# Reading the interface between a minibinder and HpxZ

The starting design is a 64-residue minibinder whose three helices sit against a mostly helical patch of the bacterial oxalurate catabolism protein HpxZ. All structures and outcomes here come from computation, not from experiment.

Target sequence: MINLDNVDRPAILAEVTAAFYQYEEALVSNNIEALDALFWHDPRTVRLGAGENLYGIEAIRAFRAARPAAGLARDLRHTTITTFGADMAVCSTEFTREGSARLGRQQQTWVRFPYGWRIVAAQVSLMD

Starting design: SPMYELIKYYLEVVLEWIENGNFDLASGLIFYIKQETKKRKEDPAFDYLEERAKALKILNDKRR

A model of the two together, with the target as the first chain:
């Protein structure tokens, strides 16, 4: 059961912060293997992108393999990580990219499995 | 400062993870610290470290 005493426990928040920034490092370096390892390997995993809707890990893998390596660098702002108990978290951030006027937003749901934290749902959108 | 206390705590966590062989977690948290420190230098108006420290302080105060 979740109550305010179970939200953002410091050690759990540190774990999810580490996982989120493993993802960010892998993304900006186009480390395909690291990105795949951070997503839940399951047909129920969902990623709704700015231009595509991906249902299941296999669709996510195919999209990632086809994505150009250039233009992945970004700057994050207003990153908000909230943990609920020991096993669930929501990570939200805004981002900008050089050469683009559009503000990006990304939100991820993370779940802790015996083998570590994994993204089970993700969404990316662009404003304007 | 709340930012110093957050960074100090995270550095302790990194050392514990390295000692226990959790190198991937340690690397991720180190990357966080590097990114937040860089942002502070480049754009002091967007102090993400202070924003996280404020949130953490509020939650820690509720646990006292």
């Amino acid at each position: 059961m979740i109550n305010l005493d179970n939200v953002d426990r410091p050690a759990i928040l540190a774990e999810v912060t580490a996982a989120f920034y493993q993802y960010e490092e892998a993304l900006v370096s186009n480390n395909i293997e690291a990105l795949d390892a951070l997503f839940w390997h399951d047909p129920r995993t969902v990623r709704l992108g700015a231009g595509e809707n991906l249902y299941g890990i296999e669709a996510i893998r195919a999209f990632r393999a086809a994505r150009p390596a250039a233009g992945l660098a970004r700057d994050l702002r207003h990153t908000t990580i909230t943990t609920f108990g020991a096993d669930m978290a929501v990570c939200s951030t805004e981002f900008t990219r050089e050469g683009s006027a559009r503000l990006g937003r990304q939100q991820q749901t993370w779940v802790r499995f015996p083998y570590g934290w994994r993204i089970v749902a993700a969404q990316v959108s662009l404003m304007d | 400062s709340p930012m110093y206390e957050l960074i100090k705590y995270y550095l302790e966590v990194v050392l514990e993870w390295i000692e226990n062989g959790n190198f991937d977690l340690a690397s991720g948290l180190i990357f966080y610290i590097k990114q937040e420190t860089k942002k502070r230098k480049e754009d002091p108006a967007f102090d993400y470290l202070e924003e996280r420290a404020k949130a953490l302080k509020i939650l820690n105060d509720k646990r006292r």

Binder helix 1 lays Tyr9, Tyr10 and Trp17 along the target from Pro10 to Ala18. Helix 2 sets Leu29, Phe31 and Tyr32 against the stretch from target Thr17 to Glu25, and helix 3 reaches toward the target's N-terminus. Each step changes binder residues in the template, meaning the best design so far.

## Along the target helix

Problem 1. What does Y10K+K62M, in helices 1 and 3, do?

Solution. It underperforms the template by far in silico, with no reliable placement on the target. Tyr10 covers target Ala14, while Lys62 only grazes target Leu4. Trading a ring for a charge beside alanine may be the cost, though neither change is isolated.

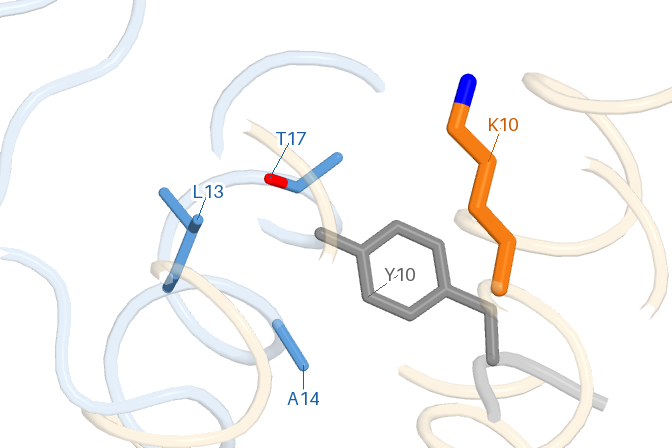
Y10K on the template's pose, with the old side chain gray, the new one orange, and target Leu13, Ala14 and Thr17 blue. Dashes in these pictures mark polar contacts in a single prediction; some don't hold up in repeat predictions, and the text doesn't count them.

Problem 2. How does L25M+Y32L fare in helix 2?

Solution. The pair underperforms badly and leaves the docking uncertain. Leu25 hardly reaches the target, but Tyr32 rests against target Thr17 and Tyr21, making the lost ring the likelier cause.

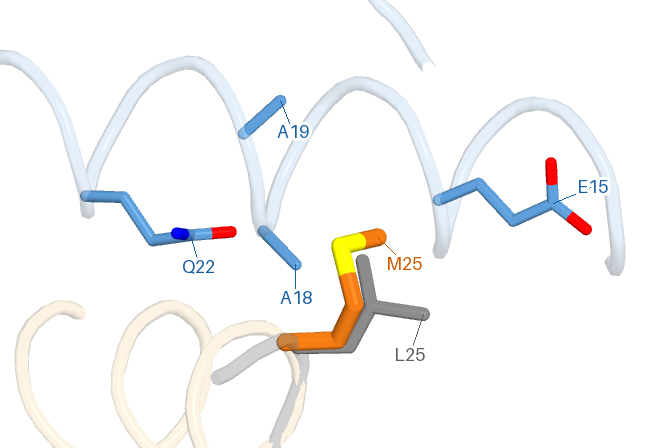
L25M beside target Glu15, Ala18, Ala19 and Gln22.

Problem 3. What about Y32I alone?

Solution. It too falls far below the template, with no dependable pose. Isoleucine is hydrophobic, but probably too short to span target Thr17 and Tyr21 as tyrosine does.

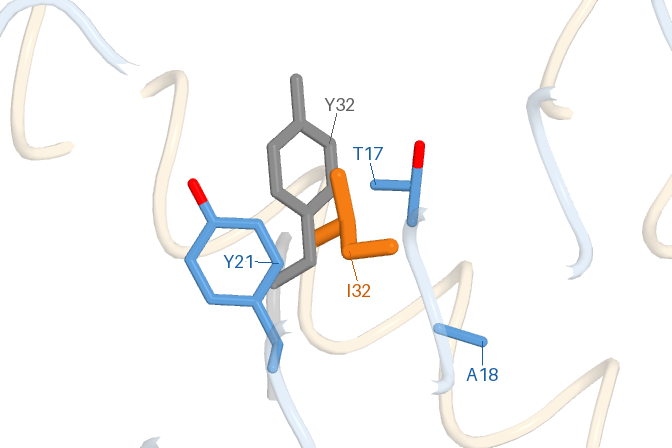
Y32I beside target Thr17, Ala18 and Tyr21.

Problem 4. What follows from G28S, in the same helix?

Solution. The variant greatly underperforms and cannot be placed with confidence. Gly28 skims target Ala18, Tyr21 and Gln22, so even a small side chain may hold the helices apart.

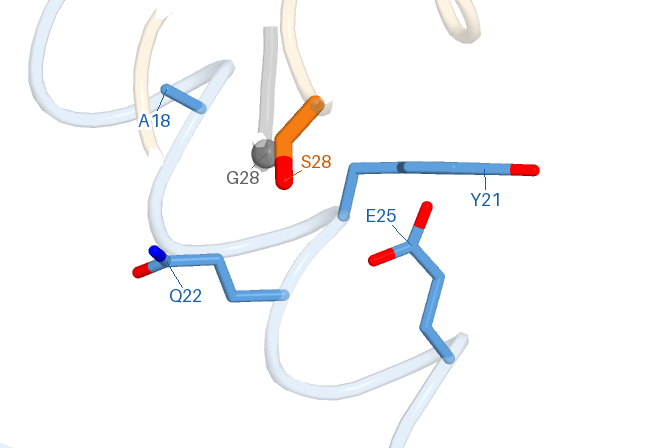
G28S facing target Ala18, Tyr21, Gln22 and Glu25.

## The target's N-terminus

Problem 5. How does R63W, at the end of helix 3, compare?

Solution. It outperforms the starting design in silico and becomes the template. Arginine hydrogen-bonds to the backbone of target Asp5 and leans on target Arg9; tryptophan instead lies against target Leu4 and Asp5, plausibly sheltering the nonpolar leucine. Binder Gln35 also gains contact with target Tyr21. The design advances despite losing the hydrogen bonds from Glu36 to target Tyr21 and Arg52 to target Thr17, plus Leu59's contact with target Asp8.

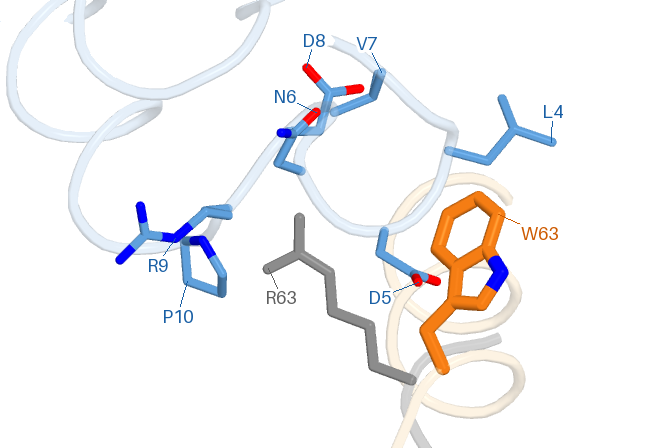
R63W beside the target segment from Leu4 to Pro10.

## Helix 2 and its neighbours

Problem 6. What does E36F do in helix 2?

Solution. It underperforms the new template. Glu36 now only brushes target Tyr21, and phenylalanine finds no lasting partner, probably leaving a greasy ring exposed.

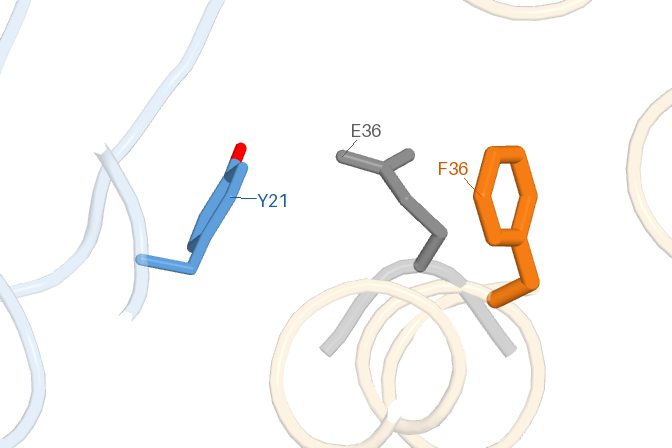
E36F near target Tyr21.

Problem 7. How does F31T fare?

Solution. This change underperforms as well. Phe31 spreads over target Tyr21, Glu24 and Glu25. Threonine loses Glu24 but hydrogen-bonds to Glu25, while binder Ser27 and Arg52 gain bonds to target Glu25 and Thr17, respectively. These apparently cannot replace the ring's broad surface.

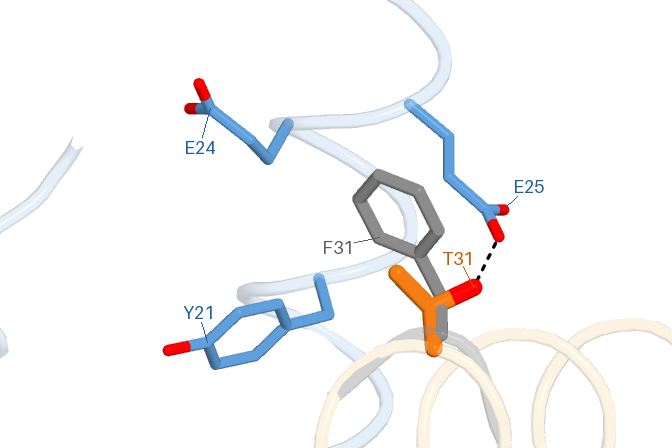
F31T against target Tyr21, Glu24 and Glu25.

Problem 8. What happens with the isomer swap L25I?

Solution. It underperforms by a wide margin. In this template Leu25 rests on target Ala18, whereas isoleucine keeps no stable contact. Branching nearer the backbone may spoil the fit.

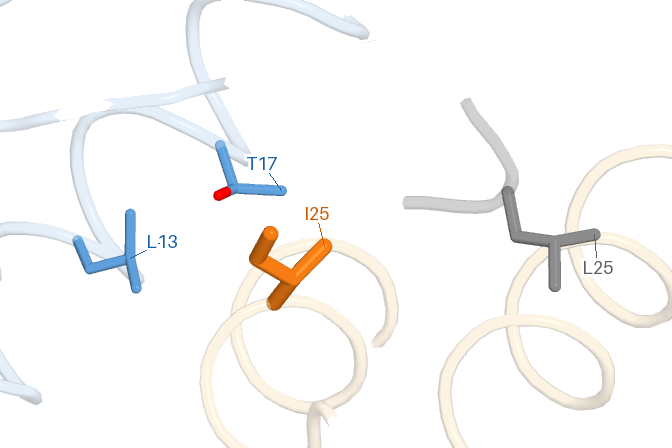
L25I with the template laid onto the new pose, near target Leu13 and Thr17.

Problem 9. What does F31R+K39L bring?

Solution. The result is far worse than the template, with no credible pose. The changes remove both the Phe31 ring and the Lys39 amine that hydrogen-bonds to the backbone of target Leu76. This step cannot separate the two.

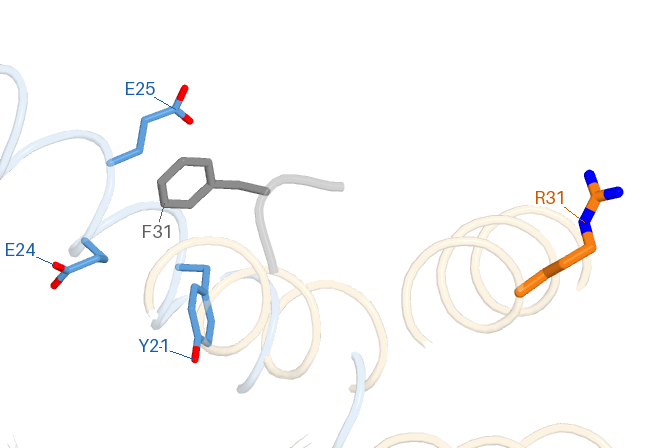
F31R on the template's pose, with target Tyr21, Glu24 and Glu25.

Problem 10. And F31R by itself?

Solution. It also underperforms heavily, so K39L is not needed for a large loss. Arginine still touches target Tyr21, Glu24 and Glu25, and even forms a salt bridge with Glu25. As with threonine, the site seems to prefer an aromatic face to a polar partner.

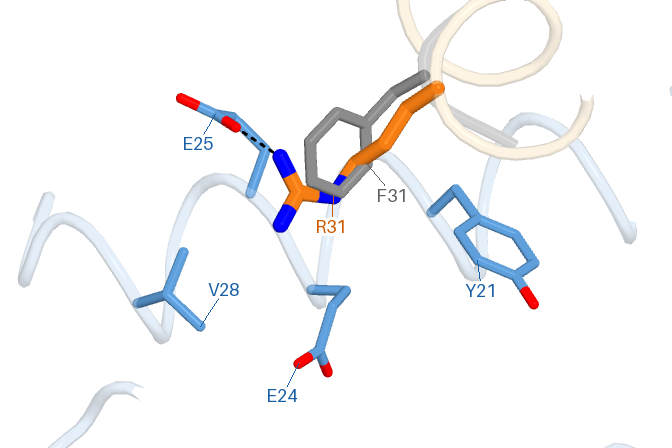
F31R among target Tyr21, Glu24, Glu25 and Val28.

Problem 11. How does D24V+L56F, in helices 2 and 3, compare?

Solution. It trails the template by far. Valine meets target Gln22 more fully than aspartate, but Leu56's contacts with target Asp8 and Leu13 give way to a phenylalanine that merely grazes target Pro10. Binder Glu36, Leu59 and Trp63 gain contacts without rescuing the design. The bulkier ring may unseat helix 3, though either change could be responsible.

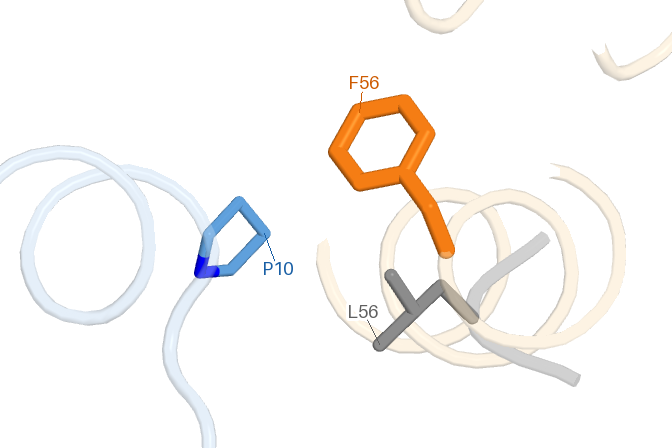
L56F with the template laid onto the new pose, near target Pro10.

## Across the binding face

Problem 12. What does Y9Q+Y32S do in helices 1 and 2?

Solution. It underperforms severely, and no trustworthy complex emerges. Tyr9 is the binder's contact at target Pro10 and Ala11, and Tyr32 covers target Thr17 and Tyr21. Step 3 suggests that losing Tyr32 could suffice, leaving Tyr9's share unknown.

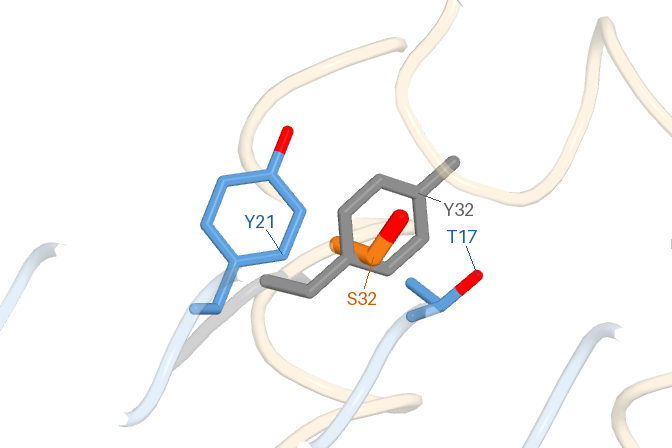
Y32S beside target Thr17 and Tyr21.

Problem 13. What about L29K+N60I, in helices 2 and 3?

Solution. This pair lands far below the template, with its placement unresolved. Leu29 sits against target Thr17, while Asn60 scarcely reaches target Asp8 and Pro10. Burying a lysine charge at position 29 is a plausible cause.

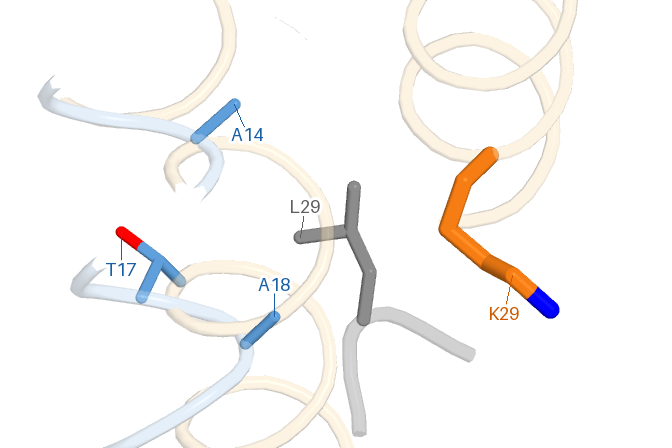
L29K on the template's pose, with target Ala14, Thr17 and Ala18.

Problem 14. How does G28D+W63Y fare?

Solution. It greatly underperforms, again without a reliable pose. Tyrosine offers target Leu4 and Asp5 a smaller ring than tryptophan, and aspartate adds bulk and charge where serine already fares poorly. Crowding at position 28 would fit both steps.

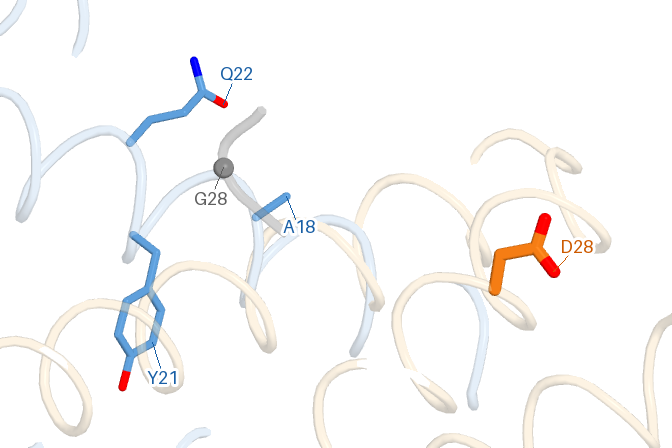
G28D on the template's pose, facing target Ala18, Tyr21 and Gln22.

Problem 15. What comes of Y10S+L29I, in helices 1 and 2?

Solution. Together they outperform the template in silico, and both carry forward. Serine nearly lets go of target Ala14, but isoleucine touches target Ala18 as well as Thr17. The pose shifts, bringing binder Leu6 against target Leu13, Ala14 and Thr17. This nonpolar packing may explain the gain, which cannot be assigned to either change alone.

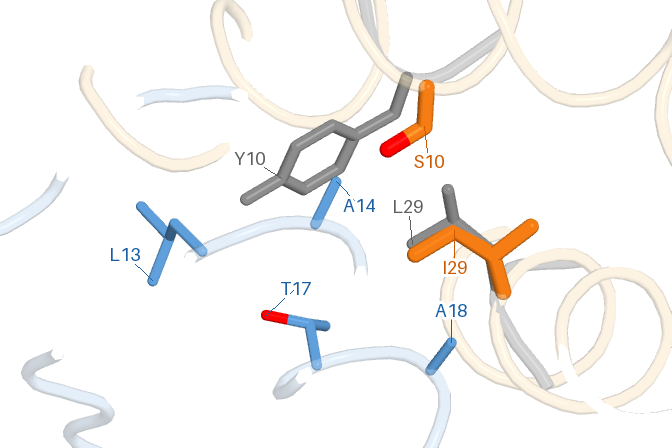
Y10S+L29I along target Leu13, Ala14, Thr17 and Ala18.

Problem 16. How does Y9K+F31V compare?

Solution. It underperforms sharply and yields no convincing docked structure. Tyr9 covers target Pro10, Ala11 and Ala14, and Phe31 covers target Tyr21, Glu24 and Glu25. Removing rings at both ends of the patch probably sacrifices too much packing.

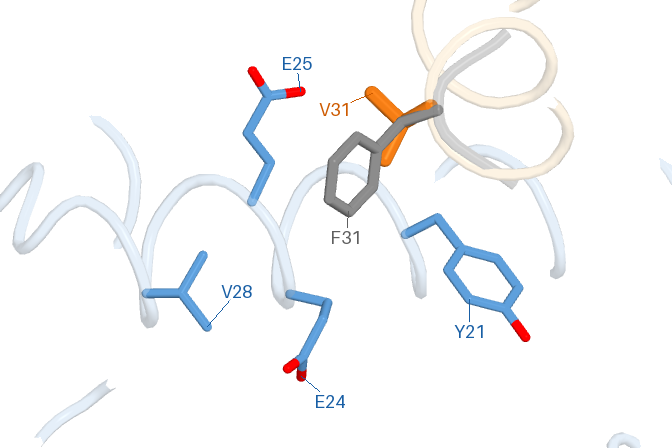
F31V among target Tyr21, Glu24, Glu25 and Val28.

Problem 17. What does S10Y+E42D, in helix 1 and a loop, do?

Solution. The variant outperforms the template and replaces it. Restored Tyr10 covers target Ala14, the backbone of binder Asp24 gains a hydrogen bond to target Gln22, and Leu6 gives up its contacts. Position 42 has no steady target partner as either acid, so tyrosine is the likelier contributor. That suggests, without proving it, that Ile29 drives the gain in step 15.

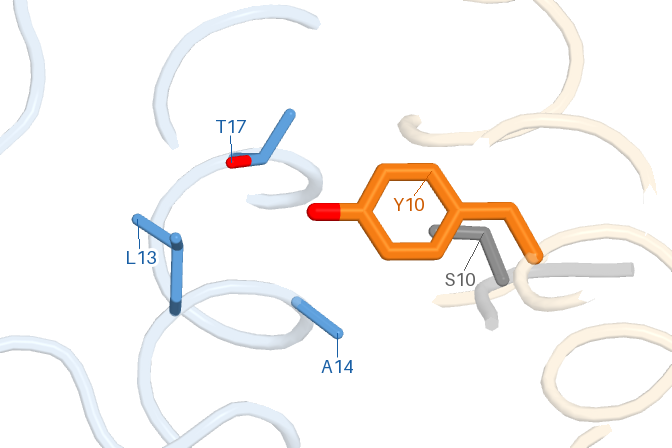
S10Y beside target Leu13, Ala14 and Thr17.

Problem 18. What follows from D24E+E36Q, in helix 2?

Solution. It performs about level with the template, which stays. Position 24 bonds to target Gln22 through its backbone, which may explain why a longer side chain matters little. Position 36 still only brushes target Tyr21. Binder Lys39 regains its bond to the backbone of target Leu76, with no evident net benefit.

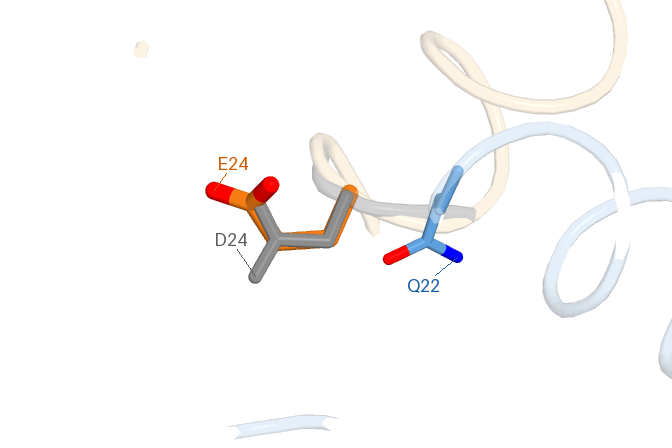
D24E beside target Gln22.

## The whole interface

The best design comes from step 17 and carries L29I+E42D+R63W. It far outperforms the starting design in silico, and its interface is predicted with confidence.

Final design: SPMYELIKYYLEVVLEWIENGNFDLASGIIFYIKQETKKRKDDPAFDYLEERAKALKILNDKWR

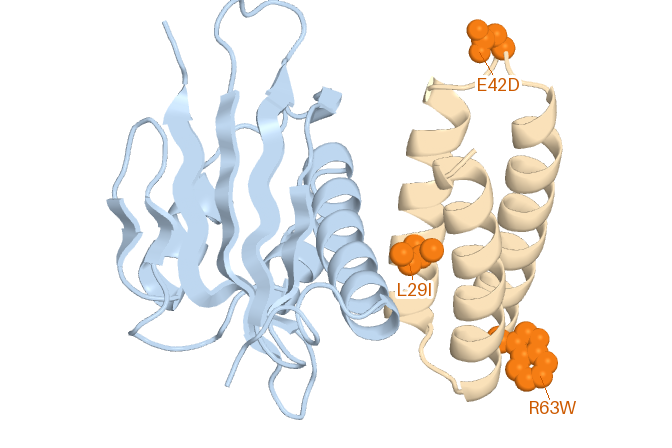
The final complex, with the target pale blue, the binder pale orange, and side chains that differ from the start as orange spheres.

The predictions favor an aromatic and aliphatic face along the target helix. Binder Tyr10 and Trp17 cover target Ala14, with Trp17 extending to Glu15 and Ala18. Binder Leu25 and Ile29 supply nonpolar side chains around target Thr17 and Ala18. Binder Phe31, Tyr32 and Gln35 surround target Tyr21, and single changes support keeping both rings. Glycine is favored at position 28, while position 24 contributes through its backbone. Tryptophan at 63 helps when introduced, although it is not among the final design's main contacts.

The same predictions argue against adding a side chain at 28, shrinking or charging the rings, putting isoleucine at 25 or phenylalanine at 36 and, less directly, placing a charge at 29. On this surface, extra hydrogen bonds or a salt bridge are not expected to repay lost aromatic packing.